A phenylalanine sat almost at the tip of the target chain, and the starting binder gathered side chains from two helices around its ring. The target was a bacterial co-chaperone DjlA N-terminal domain-containing protein, and the binder was a helical miniprotein of 88 residues. All structures and binding effects here were computed by a model rather than measured.

The target sequence: MFKIFKNMISFSESEQPQEAETDQLQLATGMLLLETAQADGTIQPEEEKRIHAIIRQRFSLSEADSRALIEQARTAQAENLDLYPVTSLVNRHCSNEEKCLLLENVWEIVYADGILDQHEDHLMHKLGTMLHLSHRQLIDAKLRAKEKKGTEKQDR

The starting binder: SDLEELLAAAAAVLLGAGDRRAARRAFRELRRVYRRVRRRHRREQSEERFAILAHYLVIDTAIKEGDLREVRRRARNMMRFLLKILEQ

In silico complex, binder last:
């Protein structure tokens, strides 16, 4: 039954395939960043700017590719996919160090407008738990994100 | 099965990606099938559901950009994924 589809793949394989797990990790990261940036389904301009910067730096993406990824992440939110499959994928593909860096990036989004609200604080605690990170790791990532924001202000 | 319908629809996108109009027609069918399958399985919050969504979205982007080479590559990747889980 599946032999014809396998032949179609082999016959059309004149180009190297792109690694599908890289696309999934990029989408997962974009979704996590968007979830933290939205209080009522609306993203603030400073938060959007910060998400772009993080995605471009983390994945070495062009401006156009970063924009496409953010649009894909917005569409994925509209699909009512919860955070469990996203965090499950991150847990399977990322080391604890990589997860701590991701959490630091999430804190950077939270601090983009300088105000932490109760919804964001609850979400960060939930993310730390779903990523199997300790309370200490969550706090350390928060402090590193605060230090970055302070440094950026001085580097004006 | 639902995954077999997705596989056939992804294969149609691959076959149509020699021409922009044909690729868009085949993608509209993939979108219809994907949305039906998503609706039937929306309570299943699994990595497989997320992976299928990710494959669908990168094809959608390639279609919108008119990049037929990328449409072919992404359709093949979706087919590989679906075959892998169907043959488990």
């Amino acid at each position: 039954m599946f032999k014809i589809f396998k032949n179609m793949i082999s016959f059309s394989e004149s180009e190297q395939p792109q690694e599908a797990e890289t696309d999934q990790l990029q989408l997962a990261t974009g979704m996590l960043l968007l979830e933290t940036a939205q209080a009522d389904g609306t993203i603030q301009p400073e938060e959007e700017k910060r998400i772009h910067a993080i995605i471009r730096q983390r994945f070495s993406l062009s401006e156009a590719d970063s924009r496409a990824l953010i649009e894909q992440a917005r569409t994925a939110q509209a699909e009512n996919l919860d955070l469990y499959p996203v965090t499950s994928l991150v847990n399977r593909h990322c080391s604890n160090e990589e997860k701590c860096l991701l959490l630091e990036n999430v804190w950077e989004i939270v601090y983009a407008d300088g105000i932490l609200d109760q919804h964001e604080d609850h979400l960060m605690h939930k993310l730390g738990t779903m990523l199997h990170l300790s309370h200490r790791q969550l706090i350390d990532a928060k402090l590193r994100a605060k230090e970055k924001k302070g440094t950026e202000k001085q580097d004006r | 099965s639902d995954l077999e319908e997705l596989l056939a629809a992804a294969a149609a996108v691959l076959l149509g990606a020699g021409d922009r109009r044909a690729a868009r027609r085949a993608f509209r069918e993939l979108r219809r099938v994907y949305r039906r399958v998503r609706r039937r399985h929306r309570r299943e919050q699994s990595e497989e559901r997320f992976a299928i969504l990710a494959h669908y979205l990168v094809i959608d982007t390639a279609i919108k950009e008119g990049d037929l080479r990328e449409v072919r590559r992404r359709a093949r990747n979706m087919m590989r994924f679906l075959l892998k889980i169907l043959e488990q």

That ring was the target's Phe2. With Phe5, Met8 and Ile9 it formed a greasy stripe facing the binder's first and fourth helices. The binder's third helix lay across another surface, where its Phe50 nestled among the target's Gln24, Leu27, Ala28, Met31, Leu81, Val86 and Leu89. Each variant was made from the running best, initially this starting design, and compared with it.

We began with Glu4→His, in the binder's first helix, where the glutamate packed against the target's Phe2. Predicted binding went sharply down relative to the running best. The model found no reliable bound arrangement, so there were no new contacts to read. Perhaps a stiff ring could not lie along Phe2 as a flexible chain could.

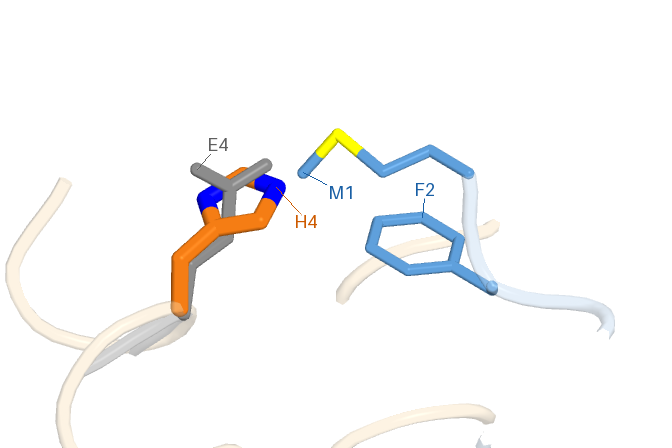
Glu4→His laid onto the earlier design's pose beside target Met1 and Phe2, with the old side chain gray, the new one orange and the target's residues blue. These views use one predicted model apiece and draw its polar contacts as dashes; a bond that most other predictions lack is treated as absent in the text.

Ala11→Gly removed a methyl group from the same helix, one that rested on the target's Phe5 and Met8. In the model, this variant seemed to bind about as strongly as the running best, and alanine stayed. Glycine only grazed Met8, which suggested that the methyl had contributed little.

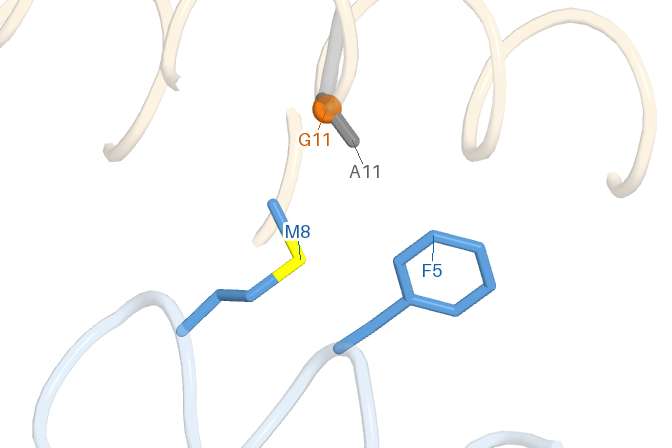
Ala11→Gly, with target Phe5 and Met8.

In the fourth helix, Arg74→Phe replaced an arginine that formed a salt bridge with the target's Asp23. With this mutation, the binder was expected to bind far less strongly. No convincing complex emerged. A plausible reading was that an oily ring made a poor neighbor for a carboxylate that had previously had a positive partner.

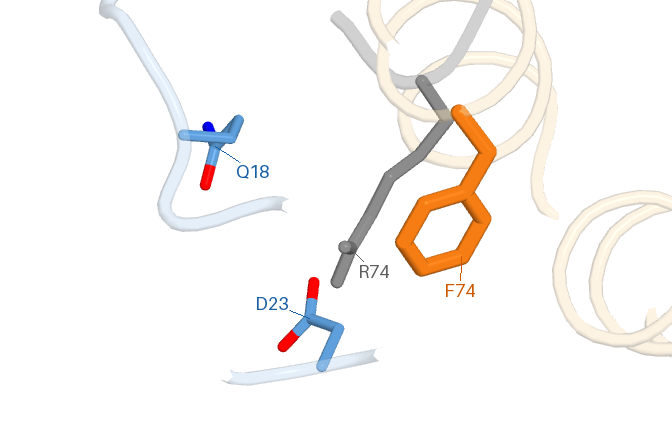
Arg74→Phe, with target Gln18 and Asp23.

Further along that helix came Met79→Phe, where the methionine lay against the target's Phe5, Met8 and Ile9. Computed binding fell far below that of the running best, and the model could not place the binder with confidence. Both residues are hydrophobic, so shape was the likelier problem: methionine can bend between neighbors, whereas phenylalanine needs room for a rigid, flat ring.

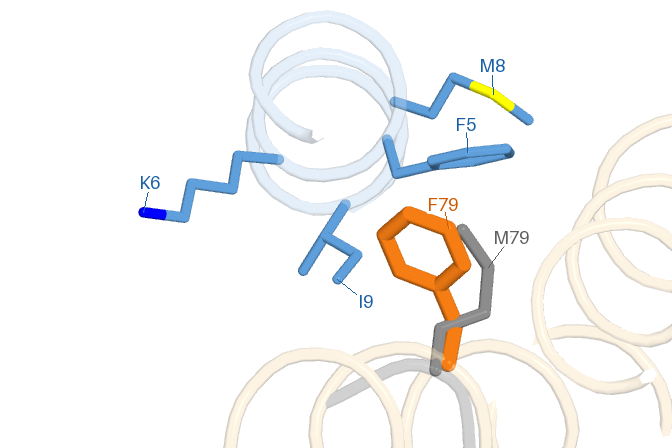
Met79→Phe laid onto the earlier design's pose, with target Phe5, Lys6, Met8 and Ile9.

Leu14→Phe took us back to the first helix, where the leucine touched the target's Met8. This variant was predicted to bind more strongly, and it became the running best. The ring still packed on Met8, and may have offered it a broader surface, since methionine sits well against aromatic rings.

Other contacts shifted too, so the gain need not have been purely local. The binder's Tyr34 and Leu53 reached the target's Glu79 and Leu81, respectively, while the binder's Glu87 left Phe2 and its Glu70 came close to the target's Glu19.

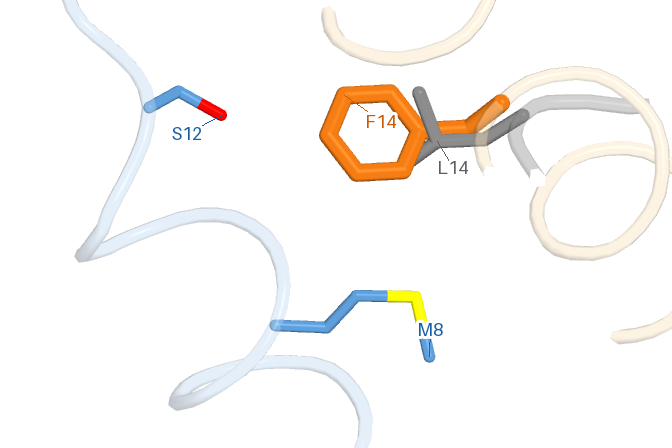
Leu14→Phe, with target Met8 and Ser12.

Ala54→Ser added a hydroxyl in the third helix, where the alanine packed on the target's Gln24. So edited, the binder was expected to hold the target more strongly, and serine was carried forward alongside Phe14. It made only glancing contact with the target's Asp23, Gln24 and Leu27. A small polar group may have suited this partly polar spot, though no new hydrogen bond appeared to explain the gain.

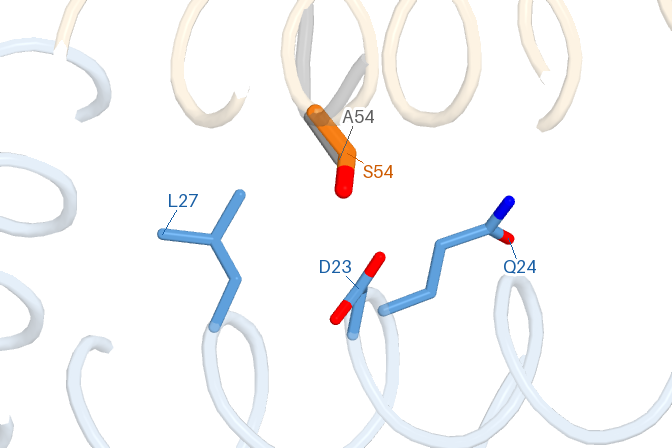
Ala54→Ser, with target Asp23, Gln24 and Leu27.

Leu15→Gln changed another first-helix leucine resting on the target's Met8. Predicted binding was down against the running best, so leucine stayed. Glutamine still reached Met8, and the binder's Phe50 picked up a contact with the target's Leu81. The polar amide was probably a poorer cover for methionine than a hydrocarbon had been.

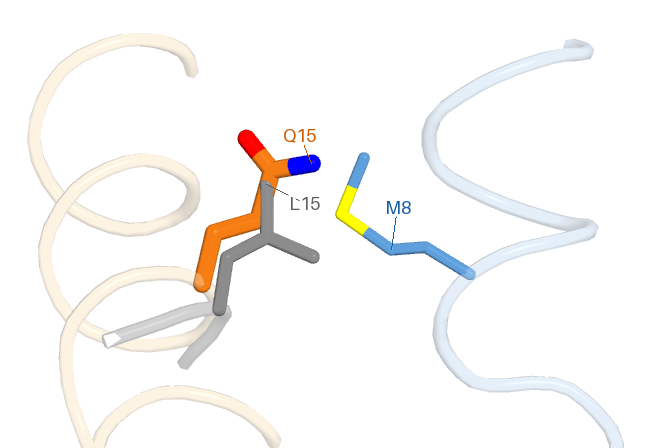
Leu15→Gln, with target Met8.

Leu83→Glu put a charge in the fourth helix, where the leucine packed against the target's Phe2, Phe5 and Lys6. The modelled variant seemed to bind less strongly than the running best. Glutamate kept in touch with Phe2 and Lys6 but lost Phe5, and it formed no salt bridge with the lysine. It had apparently given up hydrophobic packing for little in return.

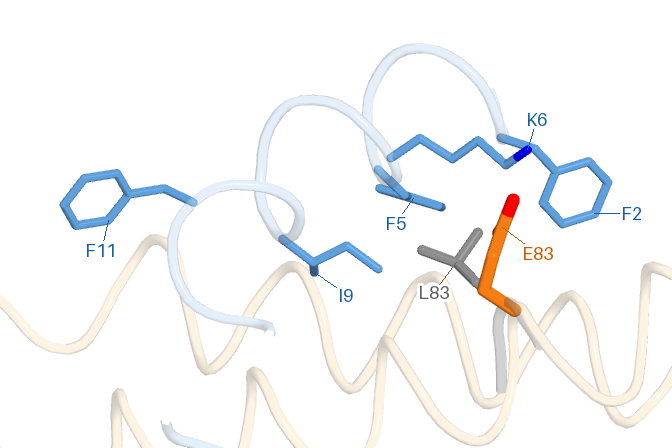
Leu83→Glu, with target Phe2, Phe5, Lys6, Ile9 and Phe11.

Glu70→Ala, also in the fourth helix, removed the glutamate that lay near the target's Glu19. The prediction was that this binder would bind more strongly, and it became the running best, now carrying Phe14, Ser54 and Ala70. Alanine made no lasting contact with the target, but the binder's Arg73 now packed against Glu19. Removing one negative charge from beside another probably eased repulsion and let the arginine settle in.

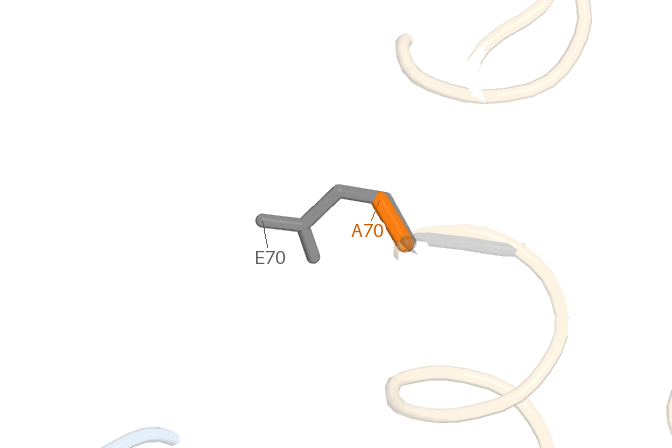
Glu70→Ala, with no target residue close enough to be drawn.

Lys64→Ala shortened a third-helix lysine that had no persistent contact with the target. Computed binding dropped steeply relative to the running best. Alanine made no contact either, but the interface shifted: the binder's Tyr34 lost its hydrogen bond and packing with the target's Glu79, and its Phe50 left the target's Gln24. Meanwhile, the binder's Leu53 and Asn77 met the target's Glu79 and Ala20, respectively.

The local contacts did not explain so large a loss. The lysine may have helped through longer-range attraction to an acidic surface, or by steadying the binder itself.

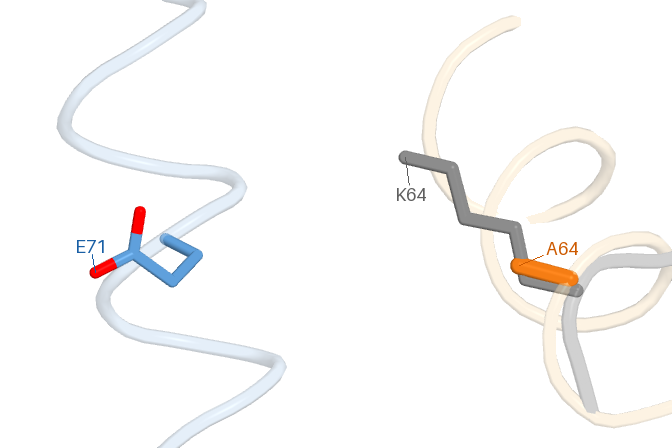
Lys64→Ala, with target Glu71.

Ser54→Met revisited the binder's serine, which by now packed on the target's Gln24. This variant appeared, in the model, to bind far less strongly than the running best. It yielded no trustworthy bound structure. Since alanine and serine had both fitted here, the likely reason was space, with a long side chain keeping the third helix from seating.

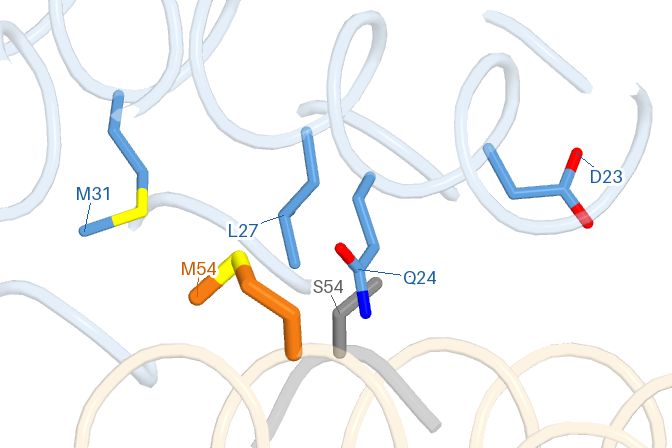
Ser54→Met, with target Asp23, Gln24, Leu27 and Met31.

Arg73→Glu reversed a charge in the fourth helix, where the arginine packed on the target's Glu19 and formed a salt bridge with it. With this change, the binder was predicted to bind much more weakly. The new glutamate sat close to Glu19, and elsewhere the binder's Leu53 touched the target's Glu79. Attraction had presumably become repulsion, consistent with what we saw at position 70.

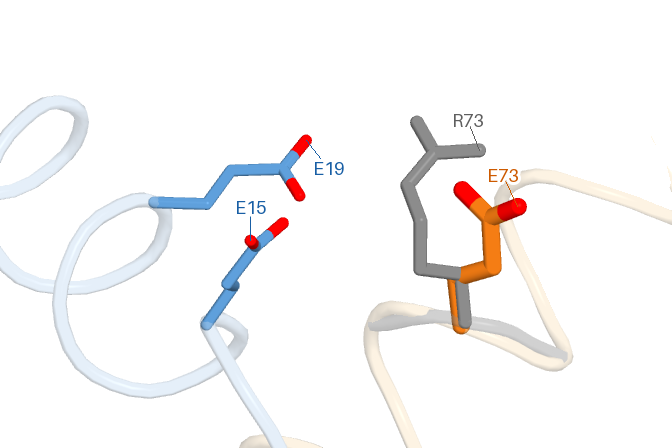
Arg73→Glu, with target Glu15 and Glu19.

Glu4→Arg reversed the charge of the first-helix glutamate lying against the target's Phe2. Predicted binding was essentially flat against the running best, and glutamate was retained. Arginine packed on Phe2 as well. With either charge tolerated and histidine faring badly, this position seemed to depend on a flexible stretch of carbon chain beside the ring.

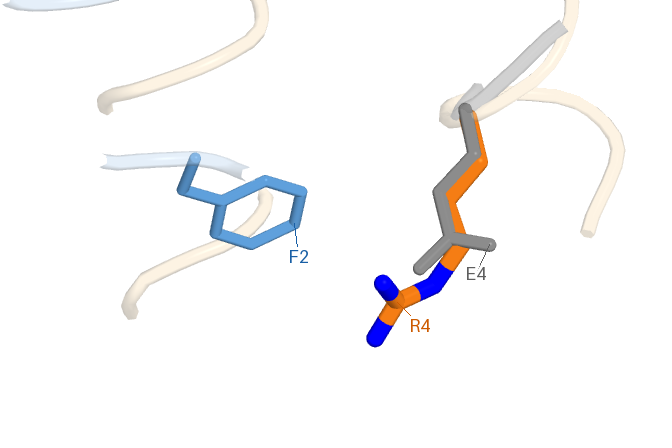
Glu4→Arg, with target Phe2.

Ser46→Lys lengthened a residue in the loop before the third helix, where the serine just brushed the target's Pro85. The computed result suggested far weaker binding than for the running best. Yet lysine packed on the target's Asp82 and Pro85 and formed a salt bridge with Asp82, and the binder's Phe50 also reached Pro85.

The cost seemed to lie nearby. The binder's Gln45 lost its hydrogen bond to the backbone of the target's Asn80 and its packing on Leu81, while the binder's Tyr34 no longer packed on the target's Glu79. The larger residue had probably disturbed a loop fit worth more than the new charge pair.

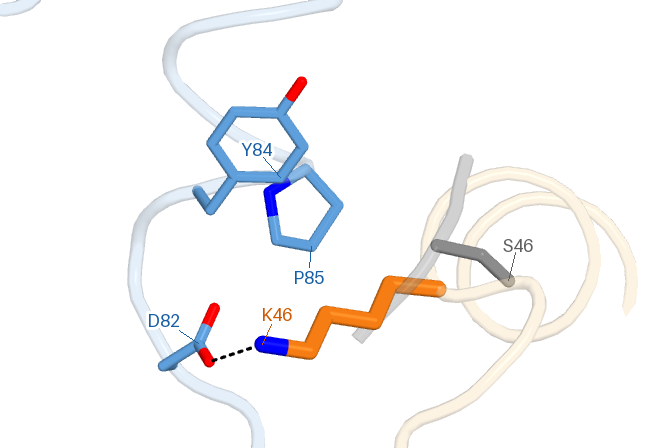
Ser46→Lys, with target Asp82, Tyr84 and Pro85.

Arg49→Met replaced a third-helix arginine that hydrogen-bonded to the backbone of the target's Glu79 and packed on Leu81. Edited this way, the binder was expected to bind about as strongly as before, and arginine stayed. Methionine made no consistent contact with the target, so the arginine's interactions seemed to have been worth little on balance.

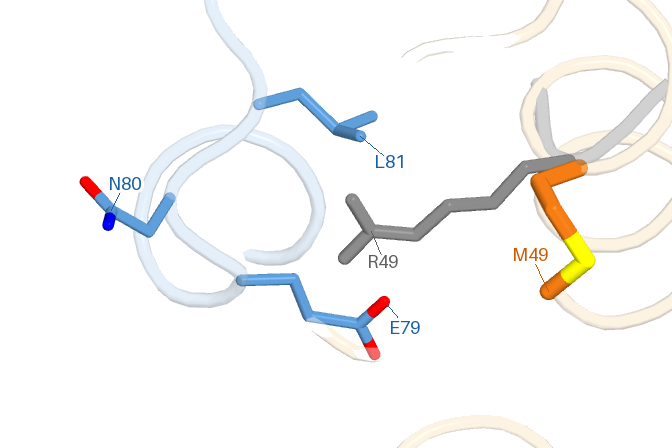
Arg49→Met, with target Glu79, Asn80 and Leu81.

Glu47→Arg, near the start of the same helix, changed a glutamate that packed on and hydrogen-bonded to the target's Ser88 and formed a salt bridge with its Arg92. Modelled binding went down relative to the running best. Arginine packed on both residues, but the hydrogen bond and salt bridge were gone. Those losses, with two positive charges now side by side, probably accounted for the decline.

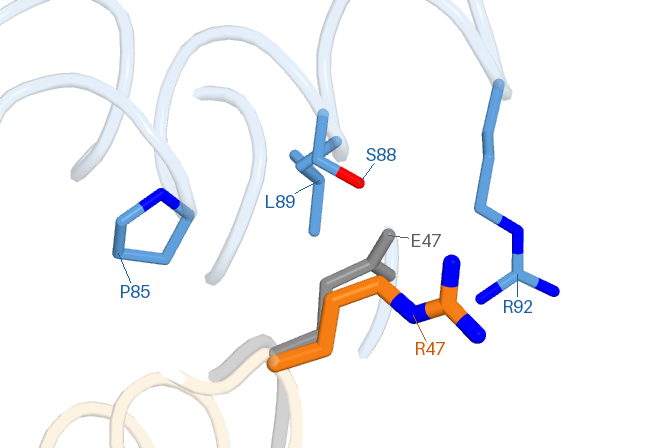
Glu47→Arg, with target Pro85, Ser88, Leu89 and Arg92.

Arg49→Ala cut back the arginine that contacted the target's Glu79 backbone and Leu81. The variant seemed, by prediction, to bind about as strongly as the running best, and it was not adopted. Alanine barely reached Leu81, but the binder's Arg38 took over both the backbone hydrogen bond and the Leu81 contact. Around the target's Glu79, the binder's Leu53 gained packing, Arg38 lost it, and Tyr34 let go altogether. Neighbors could apparently compensate, although the methionine result suggested there was little to replace.

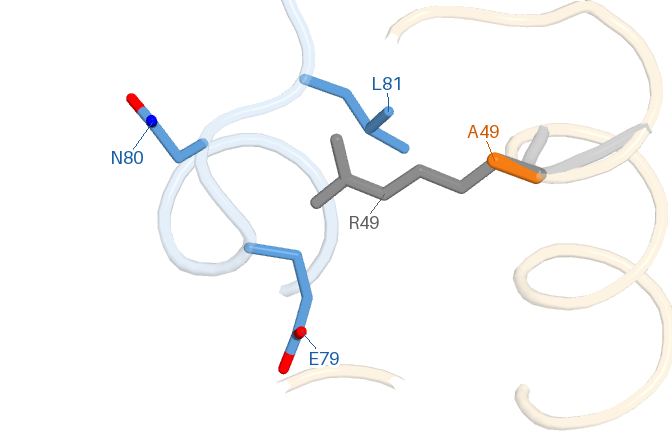
Arg49→Ala, with target Glu79, Asn80 and Leu81.

The best design overall was therefore Leu14→Phe + Ala54→Ser + Glu70→Ala. It had a confidently modelled interface and was predicted to bind far more strongly than the starting binder.

Its sequence: SDLEELLAAAAAVFLGAGDRRAARRAFRELRRVYRRVRRRHRREQSEERFAILSHYLVIDTAIKEGDLRAVRRRARNMMRFLLKILEQ

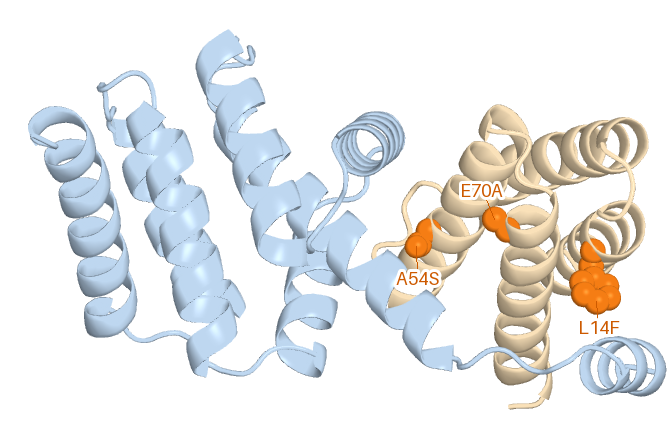
The whole final complex, with the target pale blue, the binder pale orange and the side chains that differ from the start shown as orange spheres.

So what did this target want? Along its stripe of Phe2, Phe5, Met8 and Ile9, the predictions favored hydrophobic side chains of the right shape: on the binder, an aromatic ring at 14, leucines at 15 and 83, and a pliable methionine at 79. Position 4 accepted a long, flexible residue of either charge. On the other surface, the binder's Phe50 and Leu57 supplied packing, though neither was mutated, and position 54 did best small, with serine ahead of alanine.

Around that packing, the predictions favored matching the target's charges, with the binder's Arg73 facing Glu19, no acid beside it at 70, and the binder's Glu47 facing Arg92. They also favored keeping the binder's Lys64 and Arg74, although neither had a steady target contact in the final model. Positions 11 and 49 tolerated the changes tried.

The changes the predictions argued against were rings at binder positions 4, 74 and 79, polar replacements for the leucines on the stripe, like charges across the interface, and long side chains at 46 or 54, even one that brought a new salt bridge.